Reading the interface between a minibinder and a PRD domain protein

The starting design is a 92-residue minibinder that rests against a largely helical surface of its target, a PRD domain protein from Treponema.

Target sequence, which may be one domain of the protein: MIMEDLMYRLSLLTENKVIAETTKEKIVTMISHLDSKYGISLNEENGSRFVTHLAMALTRIEKGEGITEVSDTMIKEIEREKNFDAAKALAEELERDIFKTEFPMQERYFIITNLLILMDE

Starting binder: PSRKEKVEEAEKLARKFIEKYGKLFAELLRPDDGNPVDLKDKFKEYLAAYDDKEEAIKAFIGWLVDLGGKVNDIFLNHVLDLGKKVRRVLNS

A model of the two together, with the target as the first chain:
């Protein structure tokens, strides 16, 4: 199933009031943006965990409960990846243009990690 | 399939989820007060609380989604998989 399964996941979260409708709209916009601008097509197989985590991360940030703990070792390993600069730039673009919020460091590095996986395709 | 058959299949999906993940996530689902969450007992509560079994299953899944959002993103992802499968069966 193409994007339909990802949309249903988001609908379960909004119907049960776990995330706001505006949060769902931002994630849908991100999915379209990744496809149209970067040729990254999210589907159930490659995107379900990313989309679910991102929905919860945005909700935590809205509540002021963003996760700030981060391992220096994990950061250093992520930063050694060949696509790190591109993934970081894309994560910053998403924060600025779509999410309109600055992510705490651990949340940002989680996004970067998922983008690195998607870019290795 | 009839509505009754769809609801029976949805119930089977919920029971398979409970069997597979209730034990696997038991310690993660333990609240701070030390009383573990028994997913099987919780499902029984929902089935008893509703006259309509379809509504009981939907409400139980809603409770699981809320729980997953508070506890763990991996567990939540599995709950969303269950919700997707149940929706497809009920709408089939």
């Amino acid at each position: 199933m193409i994007m339909e399964d990802l949309m249903y996941r988001l609908s379960l979260l909004t119907e049960n009031k776990v995330i706001a409708e505006t949060t769902k709209e931002k994630i849908v916009t991100m999915i379209s943006h990744l496809d149209s601008k970067y040729g990254i097509s999210l589907n159930e197989e490659n995107g379900s965990r990313f989309v679910t985590h991102l929905a919860m991360a945005l909700t935590r940030i809205e509540k002021g409960e963003g996760i700030t703990e981060v391992s220096d070792t994990m950061i250093k390993e992520i930063e050694r990846e060949k696509n790190f600069d591109a993934a970081k730039a894309l994560a910053e673009e998403l924060e600025r243009d779509i999410f309109k919020t600055e992510f705490p460091m651990q949340e940002r590095y989680f996004i970067i990690t998922n983008l690195l996986i998607l870019m290795d395709e | 399939p009839s509505r009754k058959e769809k609801v029976e299949e949805a119930e089977k999906l919920a029971r398979k989820f409970i069997e597979k993940y209730g034990k696997l996530f038991a310690e993660l689902l333990r609240p701070d007060d030390g009383n573990p969450v028994d997913l099987k007992d919780k499902f029984k509560e929902y089935l008893a609380a509703y006259d309509d079994k379809e509504e009981a299953i939907k409400a139980f899944i809603g409770w699981l989604v809320d729980l997953g959002g508070k506890v763990n993103d991996i567990f939540l992802n599995h709950v969303l998989d269950l919700g997707k499968k149940v929706r497809r069966v009920l709408n089939s």

The structures and binding effects here are computed rather than measured, so they could be mistaken.

The binder's fourth helix supplies most of the interface. Its Leu76 and Leu80 cover a mostly nonpolar patch around target Leu12, Leu13, Thr52 and Met56, while polar side chains along the helix meet charged target residues such as Asp5, Arg9 and Arg60. The third helix reaches target Asn16 through Val65. Each mutant is made from the best design so far, the incumbent, and compared with it.

Binder Ile74, on the fourth helix, has no lasting contact with the target. Does the binder bind better with Ile74Asp?

Prediction: Yes, far better. Asp74 forms a salt bridge with target Arg49. The gain may come from that pairing, from removing a hydrophobic, branched side chain that has no partner on the target, or from both. This mutant becomes the incumbent.

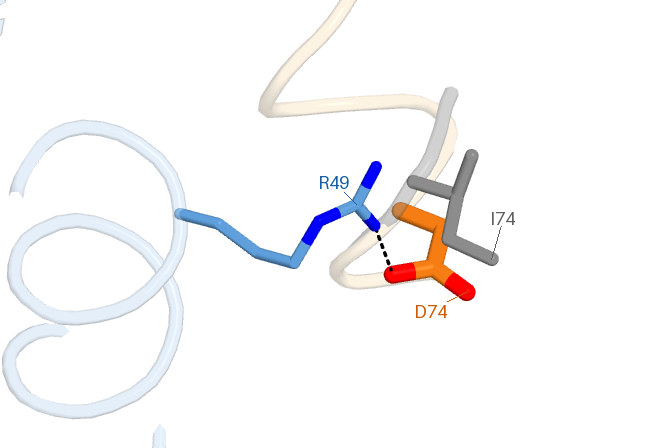
Ile74Asp beside target Arg49, with the old side chain in gray, the new one in orange and the target residue in blue. Each close-up shows one of several predicted models, with close polar atoms joined by dashes; the text counts only contacts that most of the models share.

On the third helix, binder Gly62 only grazes target Asn16. Should we worry that Gly62Asp might wreck binding?

Prediction: No, it should enhance it. Asp62 rests against Asn16 and hydrogen-bonds to it. A polar side chain probably helps by giving the target's amide a partner that glycine cannot supply. The swap is carried forward.

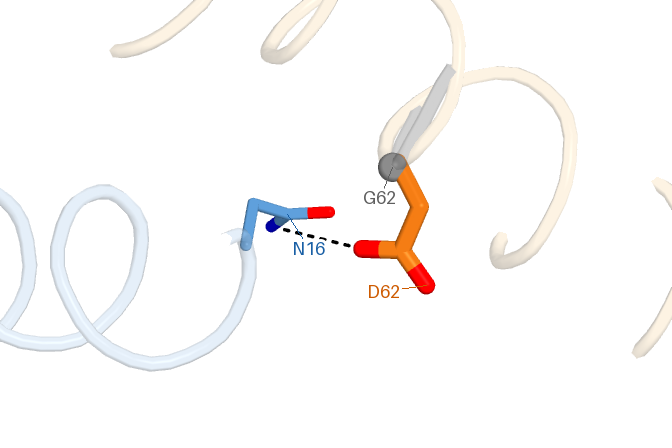
Gly62Asp shown with target Asn16.

Binder Gly83, on the fourth helix, makes only glancing contact with target Tyr8 and Leu12. Does Gly83Arg impair binding?

Prediction: Yes, modelled binding is impaired. Arg83 lies against Leu12, but binder Asp62 loses its hydrogen bond to target Asn16, binder Asn77 loses its backbone hydrogen bond with target Arg9, and binder Leu80 parts from target Thr52. A long side chain here may nudge the binder out of its close fit. Gly83 stays.

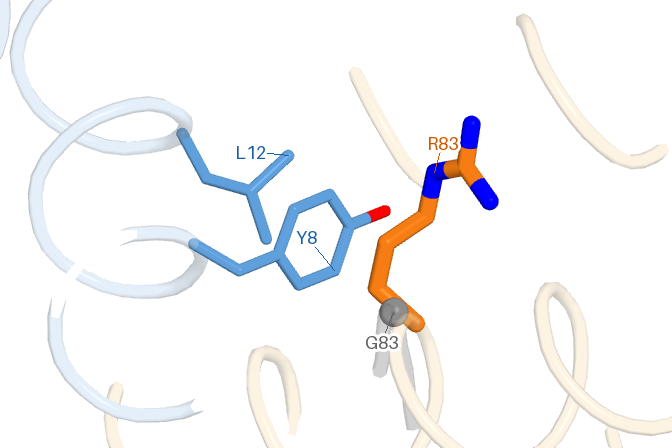
Gly83Arg shown with target Tyr8 and Leu12.

The incumbent's Asp62 touches target Asn16 and shares a hydrogen bond with it. What verdict would you give Asp62Tyr?

Prediction: Unfavourable; computed binding goes down. Tyr62 leans on target Leu12 and Asn16 and hydrogen-bonds to Glu15, but the hydrogen bond to Asn16 is gone. The ring's new contacts apparently do not compensate for losing a well-placed polar group. The incumbent keeps Asp62.

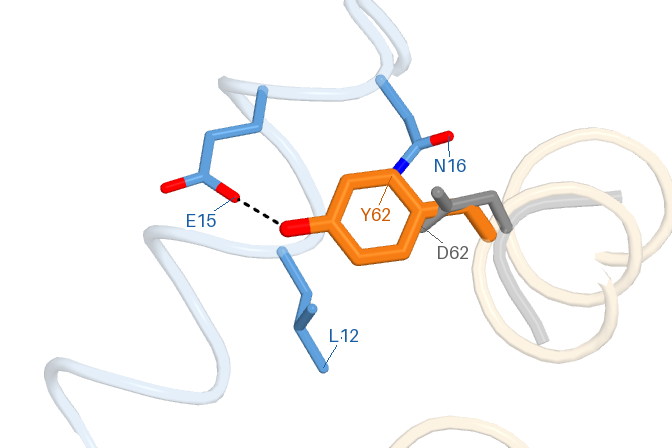
Asp62Tyr among target Leu12, Glu15 and Asn16.

Binder Val65 sits on the third helix, against target Asn16. Is the target bound more tightly with Val65Asp?

Prediction: No, binding is expected to be far worse. The mutant cannot be placed reliably on the target, so there are no new contacts to interpret. One possibility is that the position is partly buried, and a carboxylate would have to shed water there without gaining a positive partner. Val65 is retained.

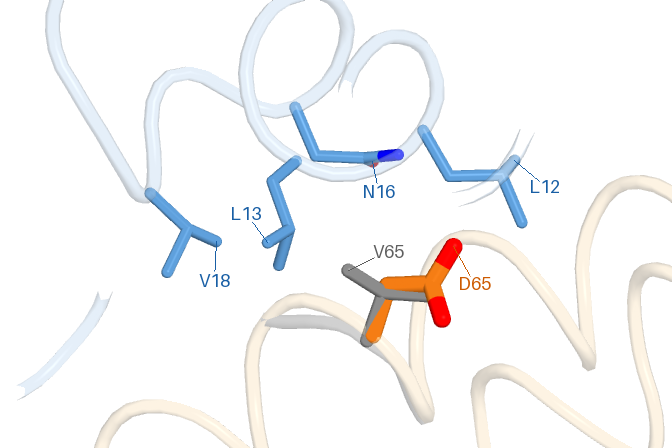
Val65Asp laid onto the earlier design's pose, with target Leu12, Leu13, Asn16 and Val18.

On the fourth helix, binder Asp73 forms a salt bridge with target Arg60, hydrogen-bonds to His53 and lies against both His53 and Met56. Is there reason to fear for binding with Asp73Ser?

Prediction: Yes, binding is predicted to worsen greatly. Ser73 keeps only the contact with His53, without the hydrogen bond, and binder Leu80 slips away from target Thr52. Serine is polar, but it is probably too short to replace the carboxylate, and it offers Arg60 no opposite charge. The incumbent stands.

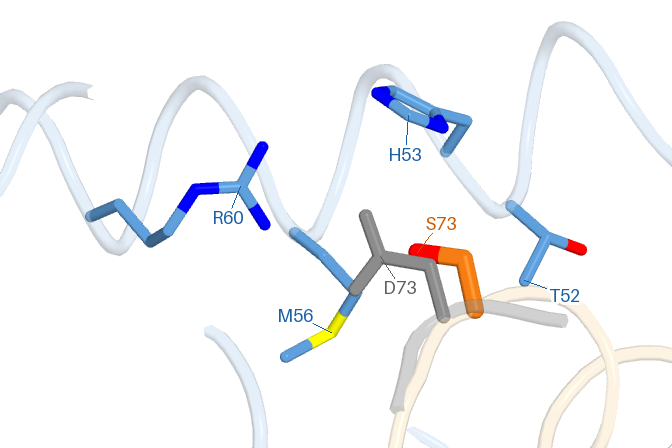
Asp73Ser with target Thr52, His53, Met56 and Arg60.

Binder Asn77, a helical turn further along, hydrogen-bonds to target Arg9 and Thr52, has a backbone hydrogen bond with Arg9, and nestles against Arg49 and Thr52. Does Asn77Glu impair binding?

Prediction: Yes, computed binding is severely impaired. Glu77 gains a salt bridge with Arg9 and a hydrogen bond to target Ser48, while keeping the backbone bond and the packing. Binder Gly83 also gains a backbone hydrogen bond with target Tyr8. The hydrogen bond to Thr52 disappears, however. The contacts alone do not explain so large a drop, though a compact neutral amide may suit this enclosed spot better than a longer, charged group. Asn77 stays.

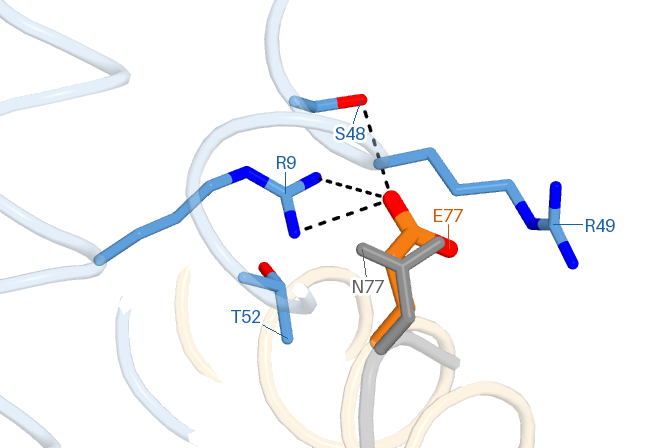
Asn77Glu with target Arg9, Ser48, Arg49 and Thr52.

Return to binder Asp73, which pairs with target Arg60 and contacts His53 and Met56. How would you judge Asp73Lys?

Prediction: Strongly unfavourable; expected binding falls steeply. No dependable bound arrangement emerges. Reversing the charge would put a positive group near Arg60, plausibly turning attraction into repulsion. Together with the serine mutant, this suggests that the site wants an acid, and Asp73 remains.

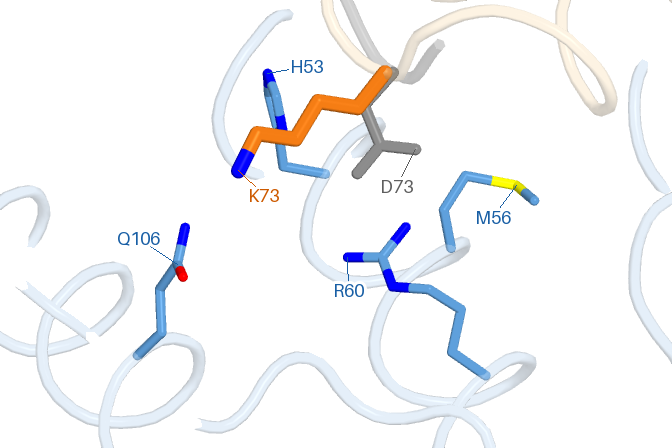
Asp73Lys superimposed on the earlier design's pose, with target His53, Met56, Arg60 and Gln106.

Binder Asp66, on the third helix, just brushes Val18 in a target loop. Does the binder do better with Asp66Arg?

Prediction: Yes, modelled binding is better. Arg66 lies along target Asn16 and hydrogen-bonds to it. Its length and hydrogen-bond donors likely let it engage an amide that the short aspartate does not reach. Arg66 joins Asp62 and Asp74 in the incumbent.

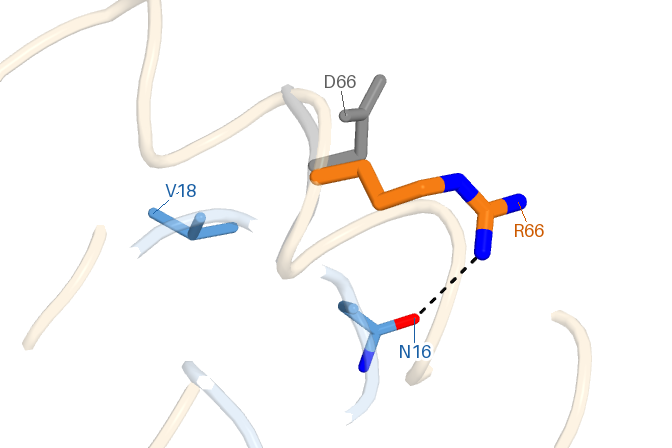
Asp66Arg near target Asn16 and Val18.

Binder Gly83 still has only faint contact with target Tyr8 and Leu12. Should we be concerned that Gly83Tyr might spoil binding?

Prediction: Yes, binding is predicted to worsen. Tyr83 meets Leu12. Binder Lys84 gains a salt bridge with target Asp5 and moves clear of target Arg9, but binder Arg87 loses its salt bridge with target Glu4, and binder Leu80 loses touch with target Thr52. Arginine at position 83 disturbs that same leucine contact, so bulk is the likely shared problem. The glycine is kept.

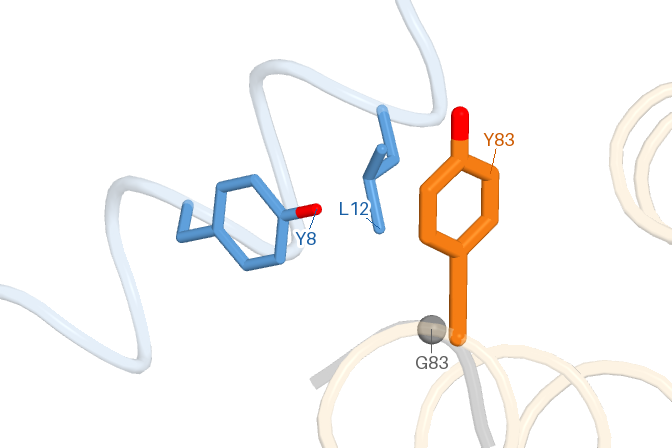
Gly83Tyr beside target Tyr8 and Leu12.

Binder Leu80, midway along the fourth helix, fits among target Arg9, Leu12, Leu13 and Thr52. Does Leu80Asp weaken binding?

Prediction: Yes, expected binding is far weaker. The mutant has no trustworthy placement on the target. Although Arg9 is nearby, the swap presumably sacrifices hydrophobic packing and forces a charge against the target's leucines. Leu80 stays.

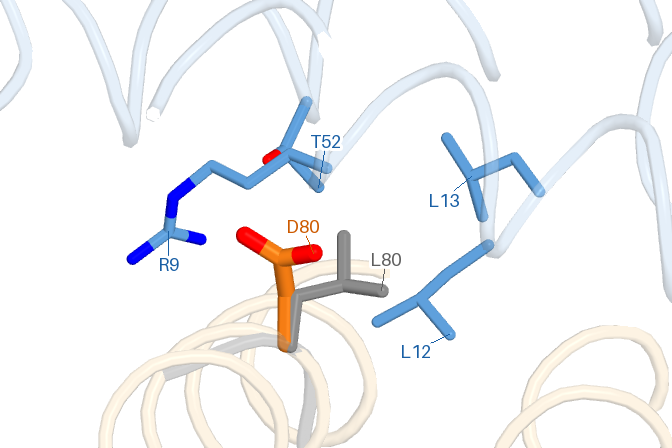
Leu80Asp laid onto the earlier design's pose, with target Arg9, Leu12, Leu13 and Thr52.

A turn further on, binder Lys84 touches target Asp5 and Glu44, forms a salt bridge with Glu44, and sits close to the similarly charged Arg9. What is your verdict on Lys84Val?

Prediction: Favourable; computed binding goes up. Val84 tucks against Asp5, Arg9 and Glu44. The salt bridge is lost, as is the backbone hydrogen bond between binder Asn77 and target Arg9. Compact packing and relief from repulsion by Arg9 may outweigh those losses. This mutant takes over as the incumbent.

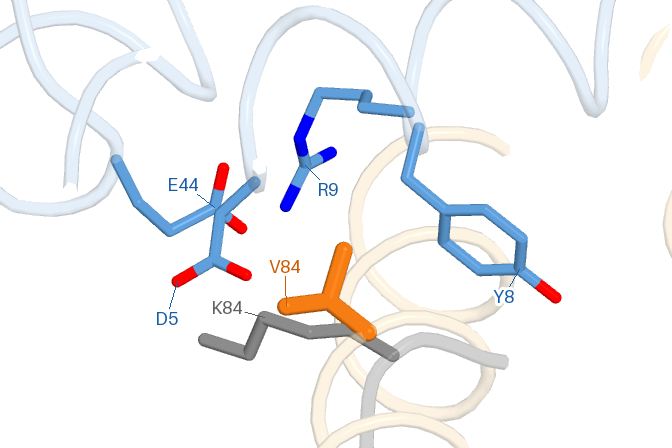
Lys84Val with target Asp5, Tyr8, Arg9 and Glu44.

Binder Ser92 lies in a loop at the end of the chain, with no regular partner on the target. Does binding improve with Ser92Gln?

Prediction: No, it is expected to be about the same. Gln92 finds no lasting contact either, probably because this position is too far from the target to matter. The incumbent keeps its serine.

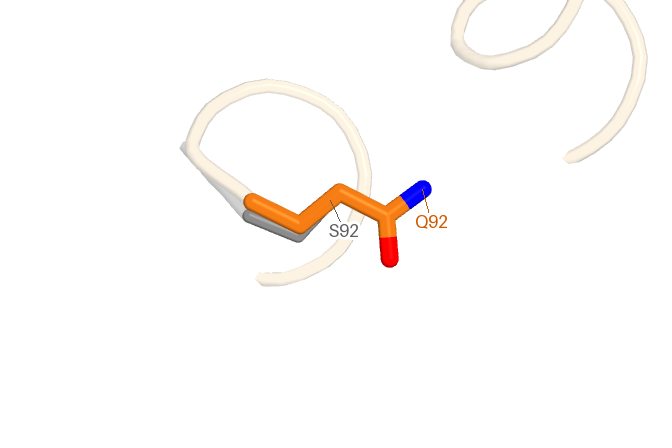
Ser92Gln, with no target residue close enough to be drawn.

The incumbent's Asp74 makes a salt bridge with target Arg49. Need we worry about what Asp74Gly does to binding?

Prediction: No, it seems to leave modelled binding alone. Gly74 has no persistent target contact, so the salt bridge appears dispensable in this incumbent. The large predicted gain from Ile74Asp may therefore owe more to removing isoleucine than to adding charge, although the swaps adopted since then could also cushion the loss. Asp74 is retained.

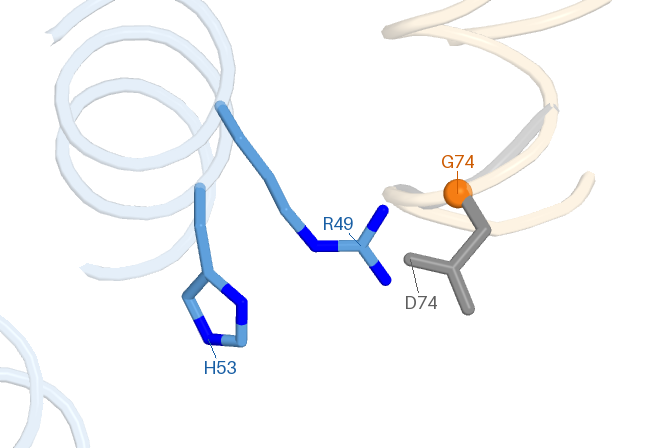
Asp74Gly near target Arg49 and His53.

Near the end of the fourth helix, binder Arg88 forms salt bridges with target Asp5 and Glu45. Does Arg88Tyr impair binding?

Prediction: No; computed binding is left intact. Tyr88 does not settle on the target, while binder Asn77 regains its backbone hydrogen bond with target Arg9. Salt bridges at the rim may add little because water competes for the charged groups. With no clear gain from the swap, Arg88 stays.

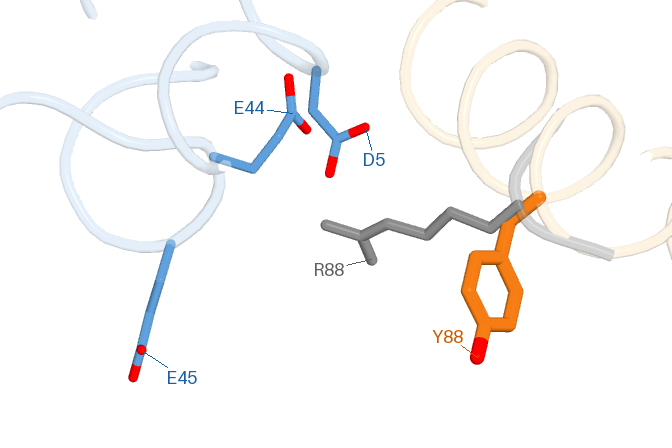
Arg88Tyr with target Asp5, Glu44 and Glu45.

Back on the third helix, binder Asp62 rests on target Asn16 and hydrogen-bonds to it. What verdict does Asp62Gln deserve?

Prediction: Neutral; modelled binding is flat. Gln62 preserves both interactions with Asn16, though binder Val84 loses contact with target Arg9. Taken with glycine and tyrosine, this suggests that the hydrogen bond to Asn16 matters more here than negative charge. The incumbent is unchanged.

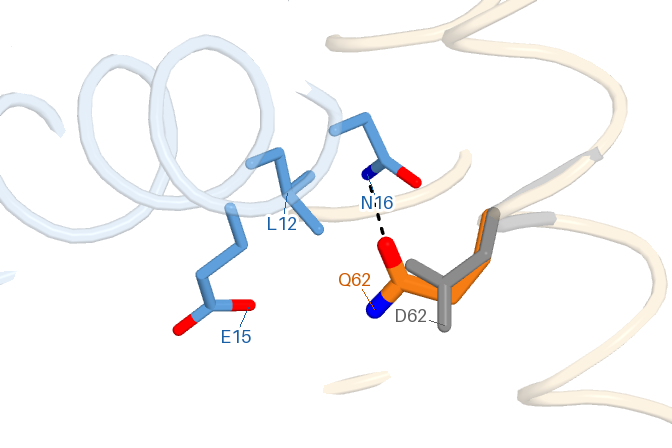
Asp62Gln among target Leu12, Glu15 and Asn16.

The best design in the series carries Gly62Asp, Asp66Arg, Ile74Asp and Lys84Val. It is predicted to bind far better than the starting design, and its interface is modelled with confidence.

Final binder: PSRKEKVEEAEKLARKFIEKYGKLFAELLRPDDGNPVDLKDKFKEYLAAYDDKEEAIKAFIDWLVRLGGKVNDDFLNHVLDLGVKVRRVLNS

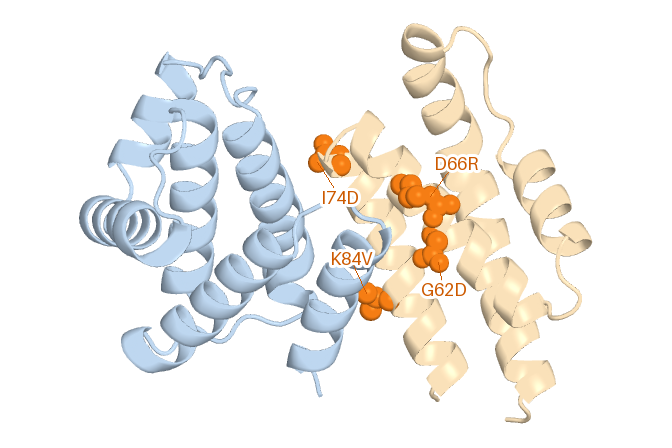
The whole final complex, with the target in pale blue, the binder in pale orange and the side chains that differ from the start as orange spheres.

For this target, the predictions favour a binder anchored by Val65, Asp73, Asn77 and Leu80. Positions 65 and 80 appear to need nonpolar side chains against target Leu12 and Leu13, though aspartate is the only alternative tried at either. Position 73 favours an acid facing target His53 and Arg60, and position 77 a small neutral amide that hydrogen-bonds to target Arg9 and Thr52. Binder Leu76 adds nonpolar contact and binder Asp81 pairs with target Arg9, but neither is tested by a swap.

Around that core, the predictions favour hydrogen-bond partners for target Asn16, with aspartate or glutamine at binder position 62 and arginine at 66. They prefer glycine at 83, valine over lysine at 84, and aspartate over isoleucine at 74, where glycine also serves. Positions 88 and 92 tolerate the swaps tried. The changes to avoid are an acid at 65, 77 or 80, loss or reversal of the charge at 73, tyrosine at 62, and a bulky side chain at 83.